Student: The target is a protein phosphatase 2C domain-containing protein from Pseudomonadota.

Target sequence: MATVSNHWRVFGASVTGKAHLDKDIPCQDAHAHAVVNGVLVAIVCDGAGSARYSEHGAQFVAAHAVQALAGRLEQGATVQDLQDGALAGTLAQIRAALDDIASAANATLDDYASTVVGVVMGKDSGFFFHLGDGLGVAQLGDGGELISLPANGEYANETYFISGERWREQLRLLAIPQAVRGVVLMSDGCMPFAMSKNNASLYAPFMDAVQGYLRTVDSVESGNAALASTLADPRTHQITGDDKTLLLALRT

Starting nanobody, numbered sequentially: QVQLQESGGGLVQAGGSLRLSCAASGTSISDSLTGWYRQAPGKERELVASILFSGLIYYADSVKGRFTISRDNAKNTVYLQMNSLKPEDTAVYYCAVFLLFGARDRDDNQYWGQGTQVTVSS

Tutor: All structures and binding effects here are computed estimates, and none has been tested by experiment.

Student: What happens with F101L and Q110E in the nanobody's CDR3?

Tutor: This variant is predicted to bind better than the start. Leucine keeps phenylalanine's packing against target R235 and I239 but gives up T236 and Q238. Position 110 makes no lasting contact either way. Elsewhere, binder D107 gains a salt bridge to target K197, while binder L33 loses target A209 and binder R104 loses a backbone hydrogen bond to target M191. The salt bridge may help, but neither swap can be credited alone. This becomes the current lead.

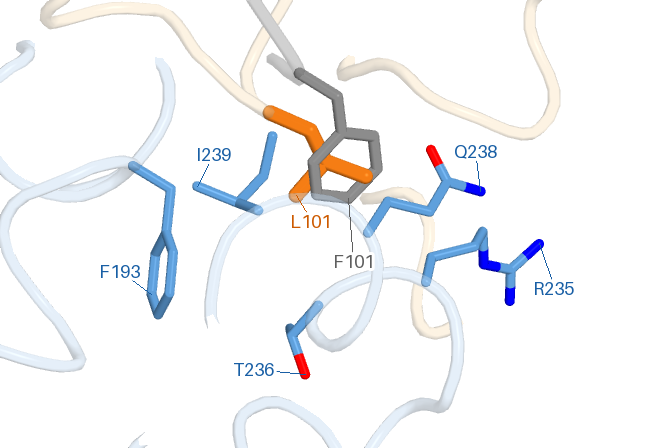
F101L beside target R235, T236, Q238 and I239, with the old side chain gray, the new one orange and target residues blue. Throughout, dashed lines are the polar contacts of just the one model drawn; the text counts only contacts that most of the models share.

Student: What about S30G in CDR1, F53W in CDR2 and L100V in CDR3?

Tutor: They are predicted to stabilize the complex, and all three carry forward. Tryptophan keeps the old contacts with target T230, D233, R235 and T236, and its larger ring reaches F193 and F206. It also hydrogen-bonds to the T230 backbone, something its ring NH makes possible. That is the likeliest source of the gain, since binder G30 loses a backbone hydrogen bond to target R235, and V100 loses leucine's packing on target Y203 and F206.

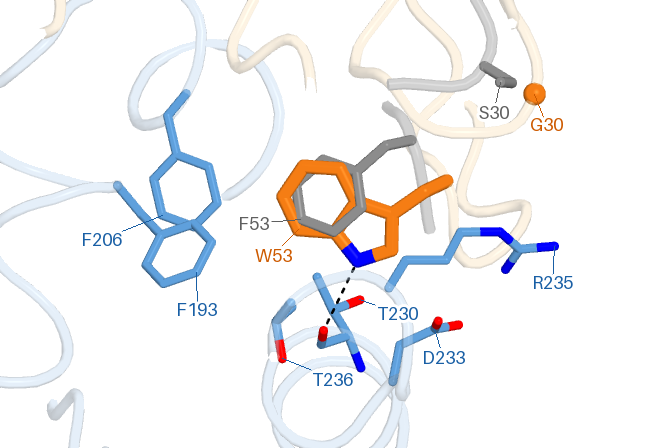
F53W and S30G with target F193, F206, T230, D233, R235 and T236.

Student: How do D31Y in CDR1 and L99M, L101F and R106S in CDR3 fare?

Tutor: The variant is predicted to bind far worse than the current lead. Binder D31 forms a salt bridge with target R235; tyrosine packs there and on Q238 but lacks the charge. Binder L99 sits against target F193, Y203 and F206, whereas methionine only grazes Y203. Those losses plausibly outweigh F101 regaining target T236. Position 106 has no stable contact before or after.

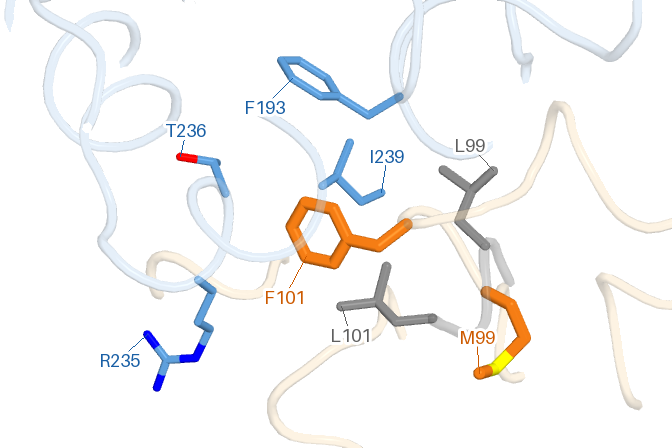
L101F and L99M near target F193, R235, T236 and I239, with the old binder laid onto the new pose.

Student: And L33A in CDR1 with L99F, L101I and G102K in CDR3?

Tutor: These are predicted to be deleterious, so the lead stands. Alanine loses leucine's contact with target P205, and isoleucine trades target R235 and I239 for Q238, suggesting that shape matters as well as hydrophobicity. Binder K102, like glycine, finds no partner. Binder F99 keeps the aromatic contacts and adds target I239, and binder L52 and Y58 pick up target A209, but apparently this doesn't compensate.

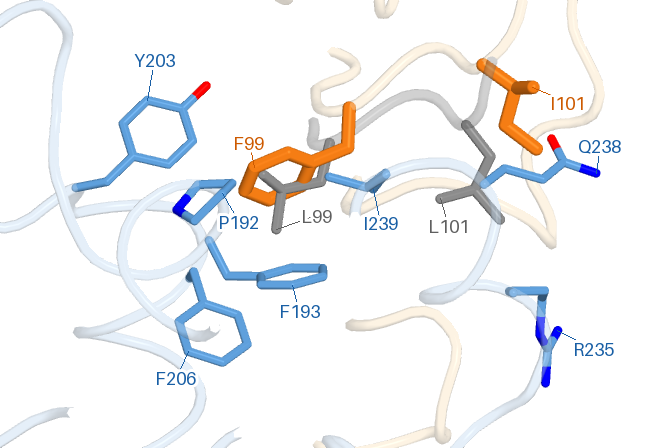
L99F and L101I among target F193, Y203, F206, R235, Q238 and I239.

Student: What do L99M, L101H and E110I do in CDR3?

Tutor: They are predicted to destabilize the complex greatly. Methionine again loses the target's aromatic cluster, and the more polar histidine only brushes target I239. In the current lead, binder E110 hydrogen-bonds to target Y203, which an isoleucine side chain cannot do. Binder V100 gains target I239, but every swapped position loosens.

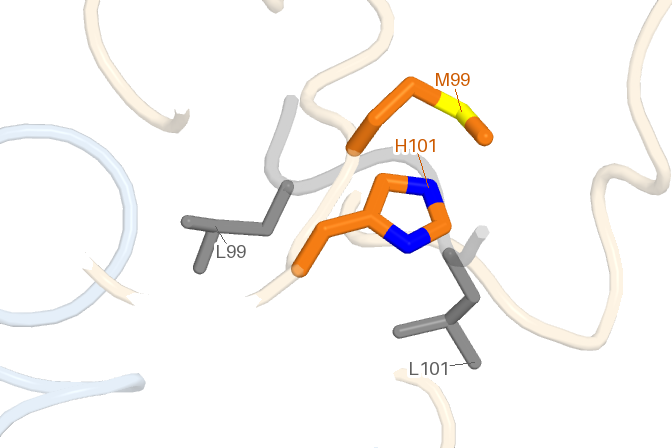
L101H and L99M, with the old binder laid onto the new pose and no target residue close enough to draw.

Student: Suppose we take S50F, L52R and Y58F in CDR2, plus L101G?

Tutor: Much worse binding is predicted, and no reliable pose emerges. In the lead, binder S50 and L52 lie close to target A209 and V210, respectively, and Y58 packs on target G212. A bulky ring and a charge may fit poorly against that nonpolar helix, while glycine removes the side chain that meets target R235 and I239.

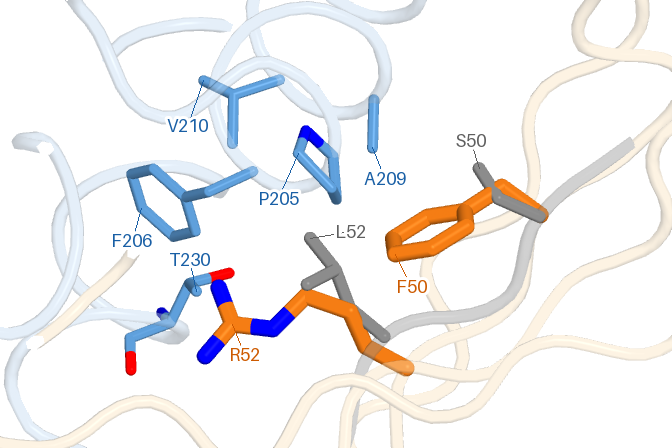
L52R and S50F near target P205, F206, A209, V210 and T230, with the variant laid onto the earlier design's pose.

Student: How about L33W with R106H?

Tutor: This pair is predicted to be strongly deleterious. Yet tryptophan extends leucine's contact with target P205 to Y203 and F206, and histidine gains a hydrogen bond to the target's M195 backbone. Binder L52 and V100 add packing too. The contacts don't explain this result.

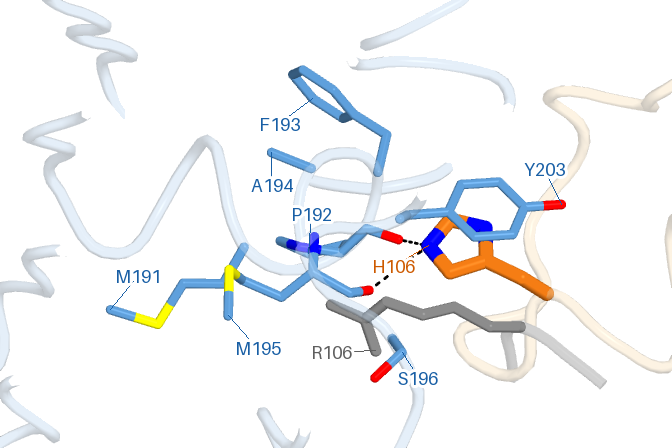
R106H beside target M191 through S196 and Y203.

Student: And L33W combined with L52T and E110L?

Tutor: That is also predicted to bind far worse, with no trustworthy pose to inspect. Leucine at 110 cannot keep the hydrogen bond to target Y203, threonine offers less nonpolar surface near target V210, and tryptophan may be too bulky by target P205. Their separate effects are unknown.

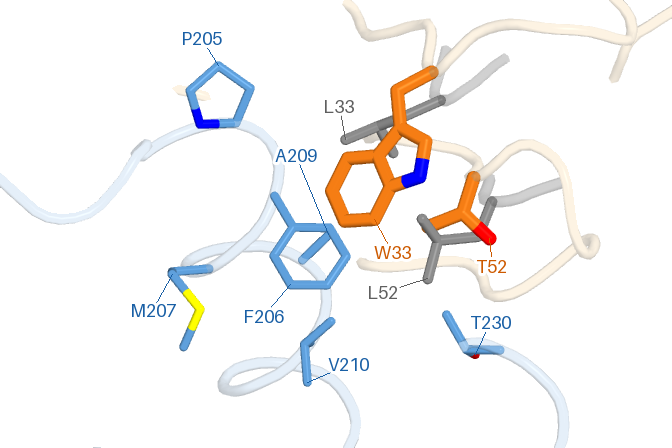
L33W and L52T near target P205, F206, A209, V210 and T230.

Student: What comes of S32A in CDR1 with A103R, R104Q and N109Y in CDR3?

Tutor: Together they are predicted to be beneficial, making this the current lead. Where alanine had no steady contact, binder R103 hydrogen-bonds to the backbones of target P192 and M195, forms a backbone hydrogen bond with K197 and packs on Y203. Arginine's long, donor-rich side chain suits exposed carbonyls. Binder Y109 packs on target K197 and Y203, improving on asparagine's glancing touch, and binder R106 gains a backbone hydrogen bond to K197. Binder A32 and Q104 make little or no contact, so the new hold on this target loop probably explains the gain.

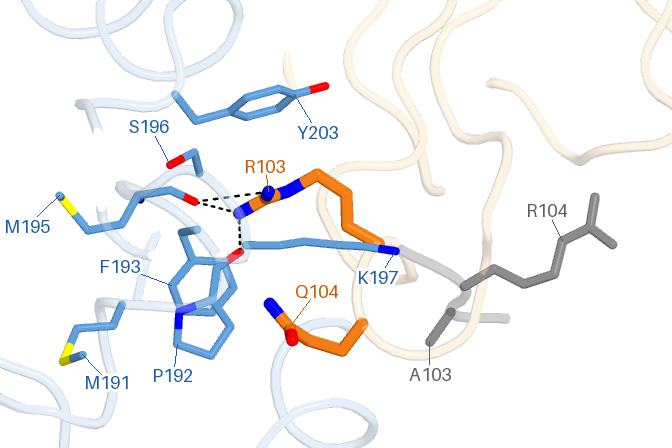
A103R and R104Q near target P192, M195, K197 and Y203, with the old binder laid onto the new pose.

Student: What about L56K and Y58L in CDR2, with Y109F?

Tutor: A large destabilization of the complex is predicted, and the pose becomes uncertain. In the lead, binder L56 and Y58 cover target Y213, with Y58 also lying on G212. Adding a charge and removing a flat ring could spoil that packing. Y109F removes only a hydroxyl, though its share can't be isolated.

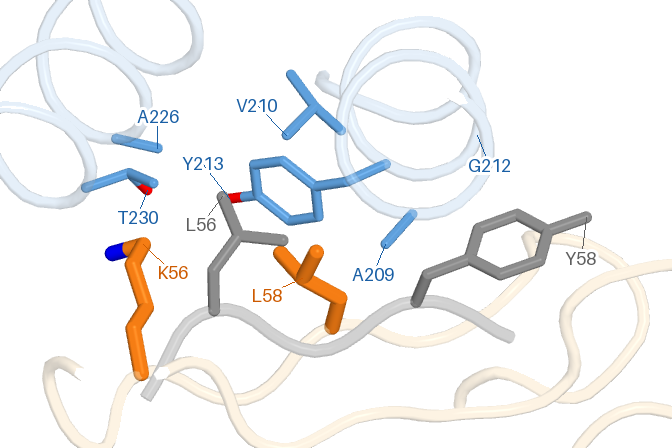
Y58L and L56K near target A209, V210, G212 and Y213.

Student: How does S54V in CDR2 fare with Y109N and E110D?

Tutor: The combination is predicted to be neutral, and the lead stays. Valine gives up serine's hydrogen bond to target T230 but packs on T230 and D233. Aspartate keeps the hydrogen bond to target Y203, while asparagine loses most of tyrosine's packing. Gains and losses elsewhere may roughly cancel. Neither S54 nor Y109 of the binder looks indispensable.

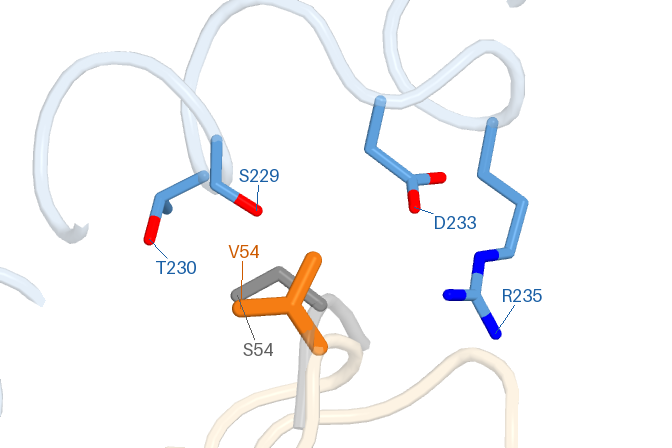
S54V beside target S229, T230, D233 and R235.

Student: And L33R with F98G, L101Y and E110A in CDR3?

Tutor: The variant is predicted to bind far worse and has no dependable pose. Glycine removes the ring resting on target P205, and arginine brings a charge to the same nonpolar patch. Alanine cannot keep the hydrogen bond to target Y203, and tyrosine may crowd leucine's place among target F193, R235, T236 and I239. Any of these could contribute.

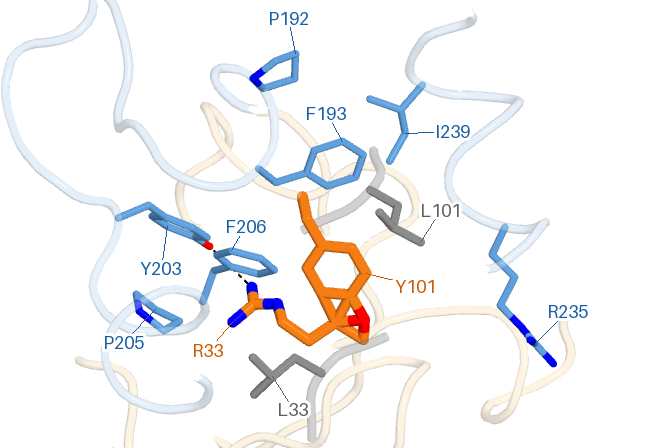
L101Y and L33R near target F193, P205, F206, R235 and I239.

Student: What happens with G30A, S50N, L52V and E110L?

Tutor: They are predicted to be highly deleterious. Binder A30 keeps the backbone hydrogen bond that G30 makes to target R235 in this lead, and N50 gains one to the target's P205 backbone. But the shorter valine only skims target F206, and L110 loses target Y203. Binder V100, L101 and R103 also shed contacts, which likely outweighs new packing by L33 and F98.

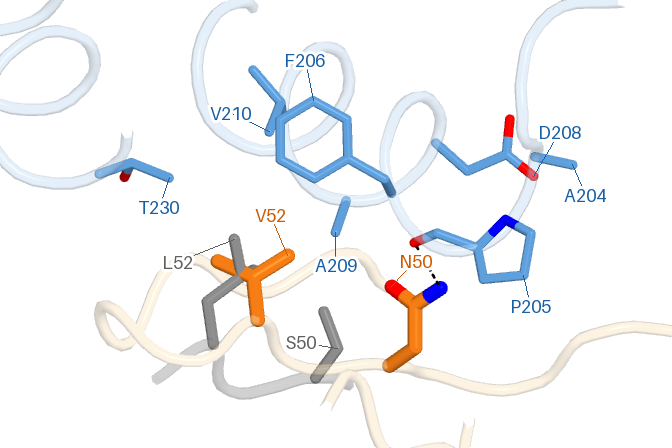
L52V and S50N near target P205, F206, A209, V210 and T230.

Student: What about L33Y and W53L?

Tutor: Far worse binding is predicted, with no convincing pose. Leucine probably cannot span the site from target F193 and F206 to R235 as tryptophan does, and it lacks the ring NH. Tyrosine also adds bulk near target P205, so W53L can't take all the blame.

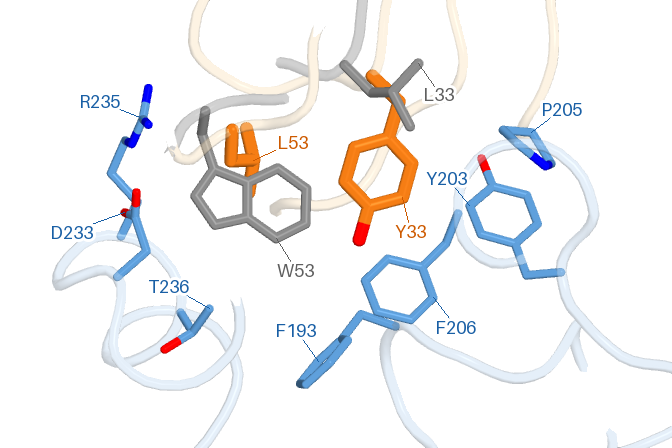
W53L and L33Y near target F193, P205, F206, D233 and R235.

Student: Which design is best overall?

Tutor: The one carrying S30G, S32A, F53W, L100V, F101L, A103R, R104Q, N109Y and Q110E. It is predicted to bind far better than the start, with a confidently modeled interface.

Final sequence: QVQLQESGGGLVQAGGSLRLSCAASGTSIGDALTGWYRQAPGKERELVASILWSGLIYYADSVKGRFTISRDNAKNTVYLQMNSLKPEDTAVYYCAVFLVLGRQDRDDYEYWGQGTQVTVSS

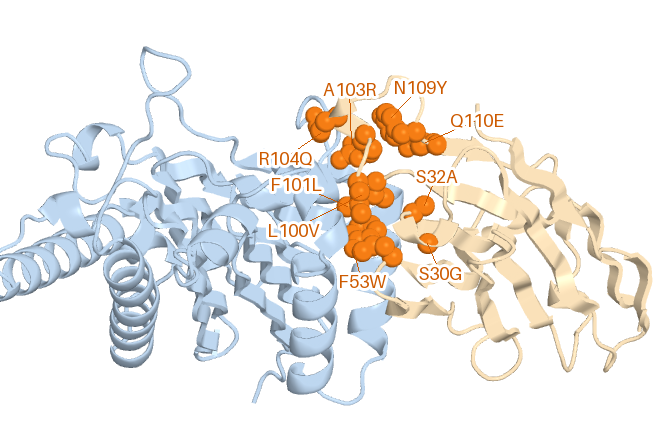
The whole final complex, with the target pale blue, the binder pale orange and side chains that differ from the start as orange spheres.

Student: So what does this target want from a binder?

Tutor: The predictions favor a hydrophobic center: tryptophan at binder position 53 and aliphatic side chains at 52, 100 and 101, together covering target F193, F206 and I239. Around it, binder F98 rests on target P205, and binder L56 and Y58 cover target Y213. The favored polar partners are aspartate at 31 for target R235, arginine at 103 for the target's P192 and M195 backbones, and an acid at 110 for target Y203. Positions 54 and 109 seem more forgiving.

The predictions argue against replacing the binder's L33, L52 or W53, putting methionine at 99, losing the acid at 110, or placing charges on the nonpolar patches. Those swaps all come in combinations, so each warning is an inference.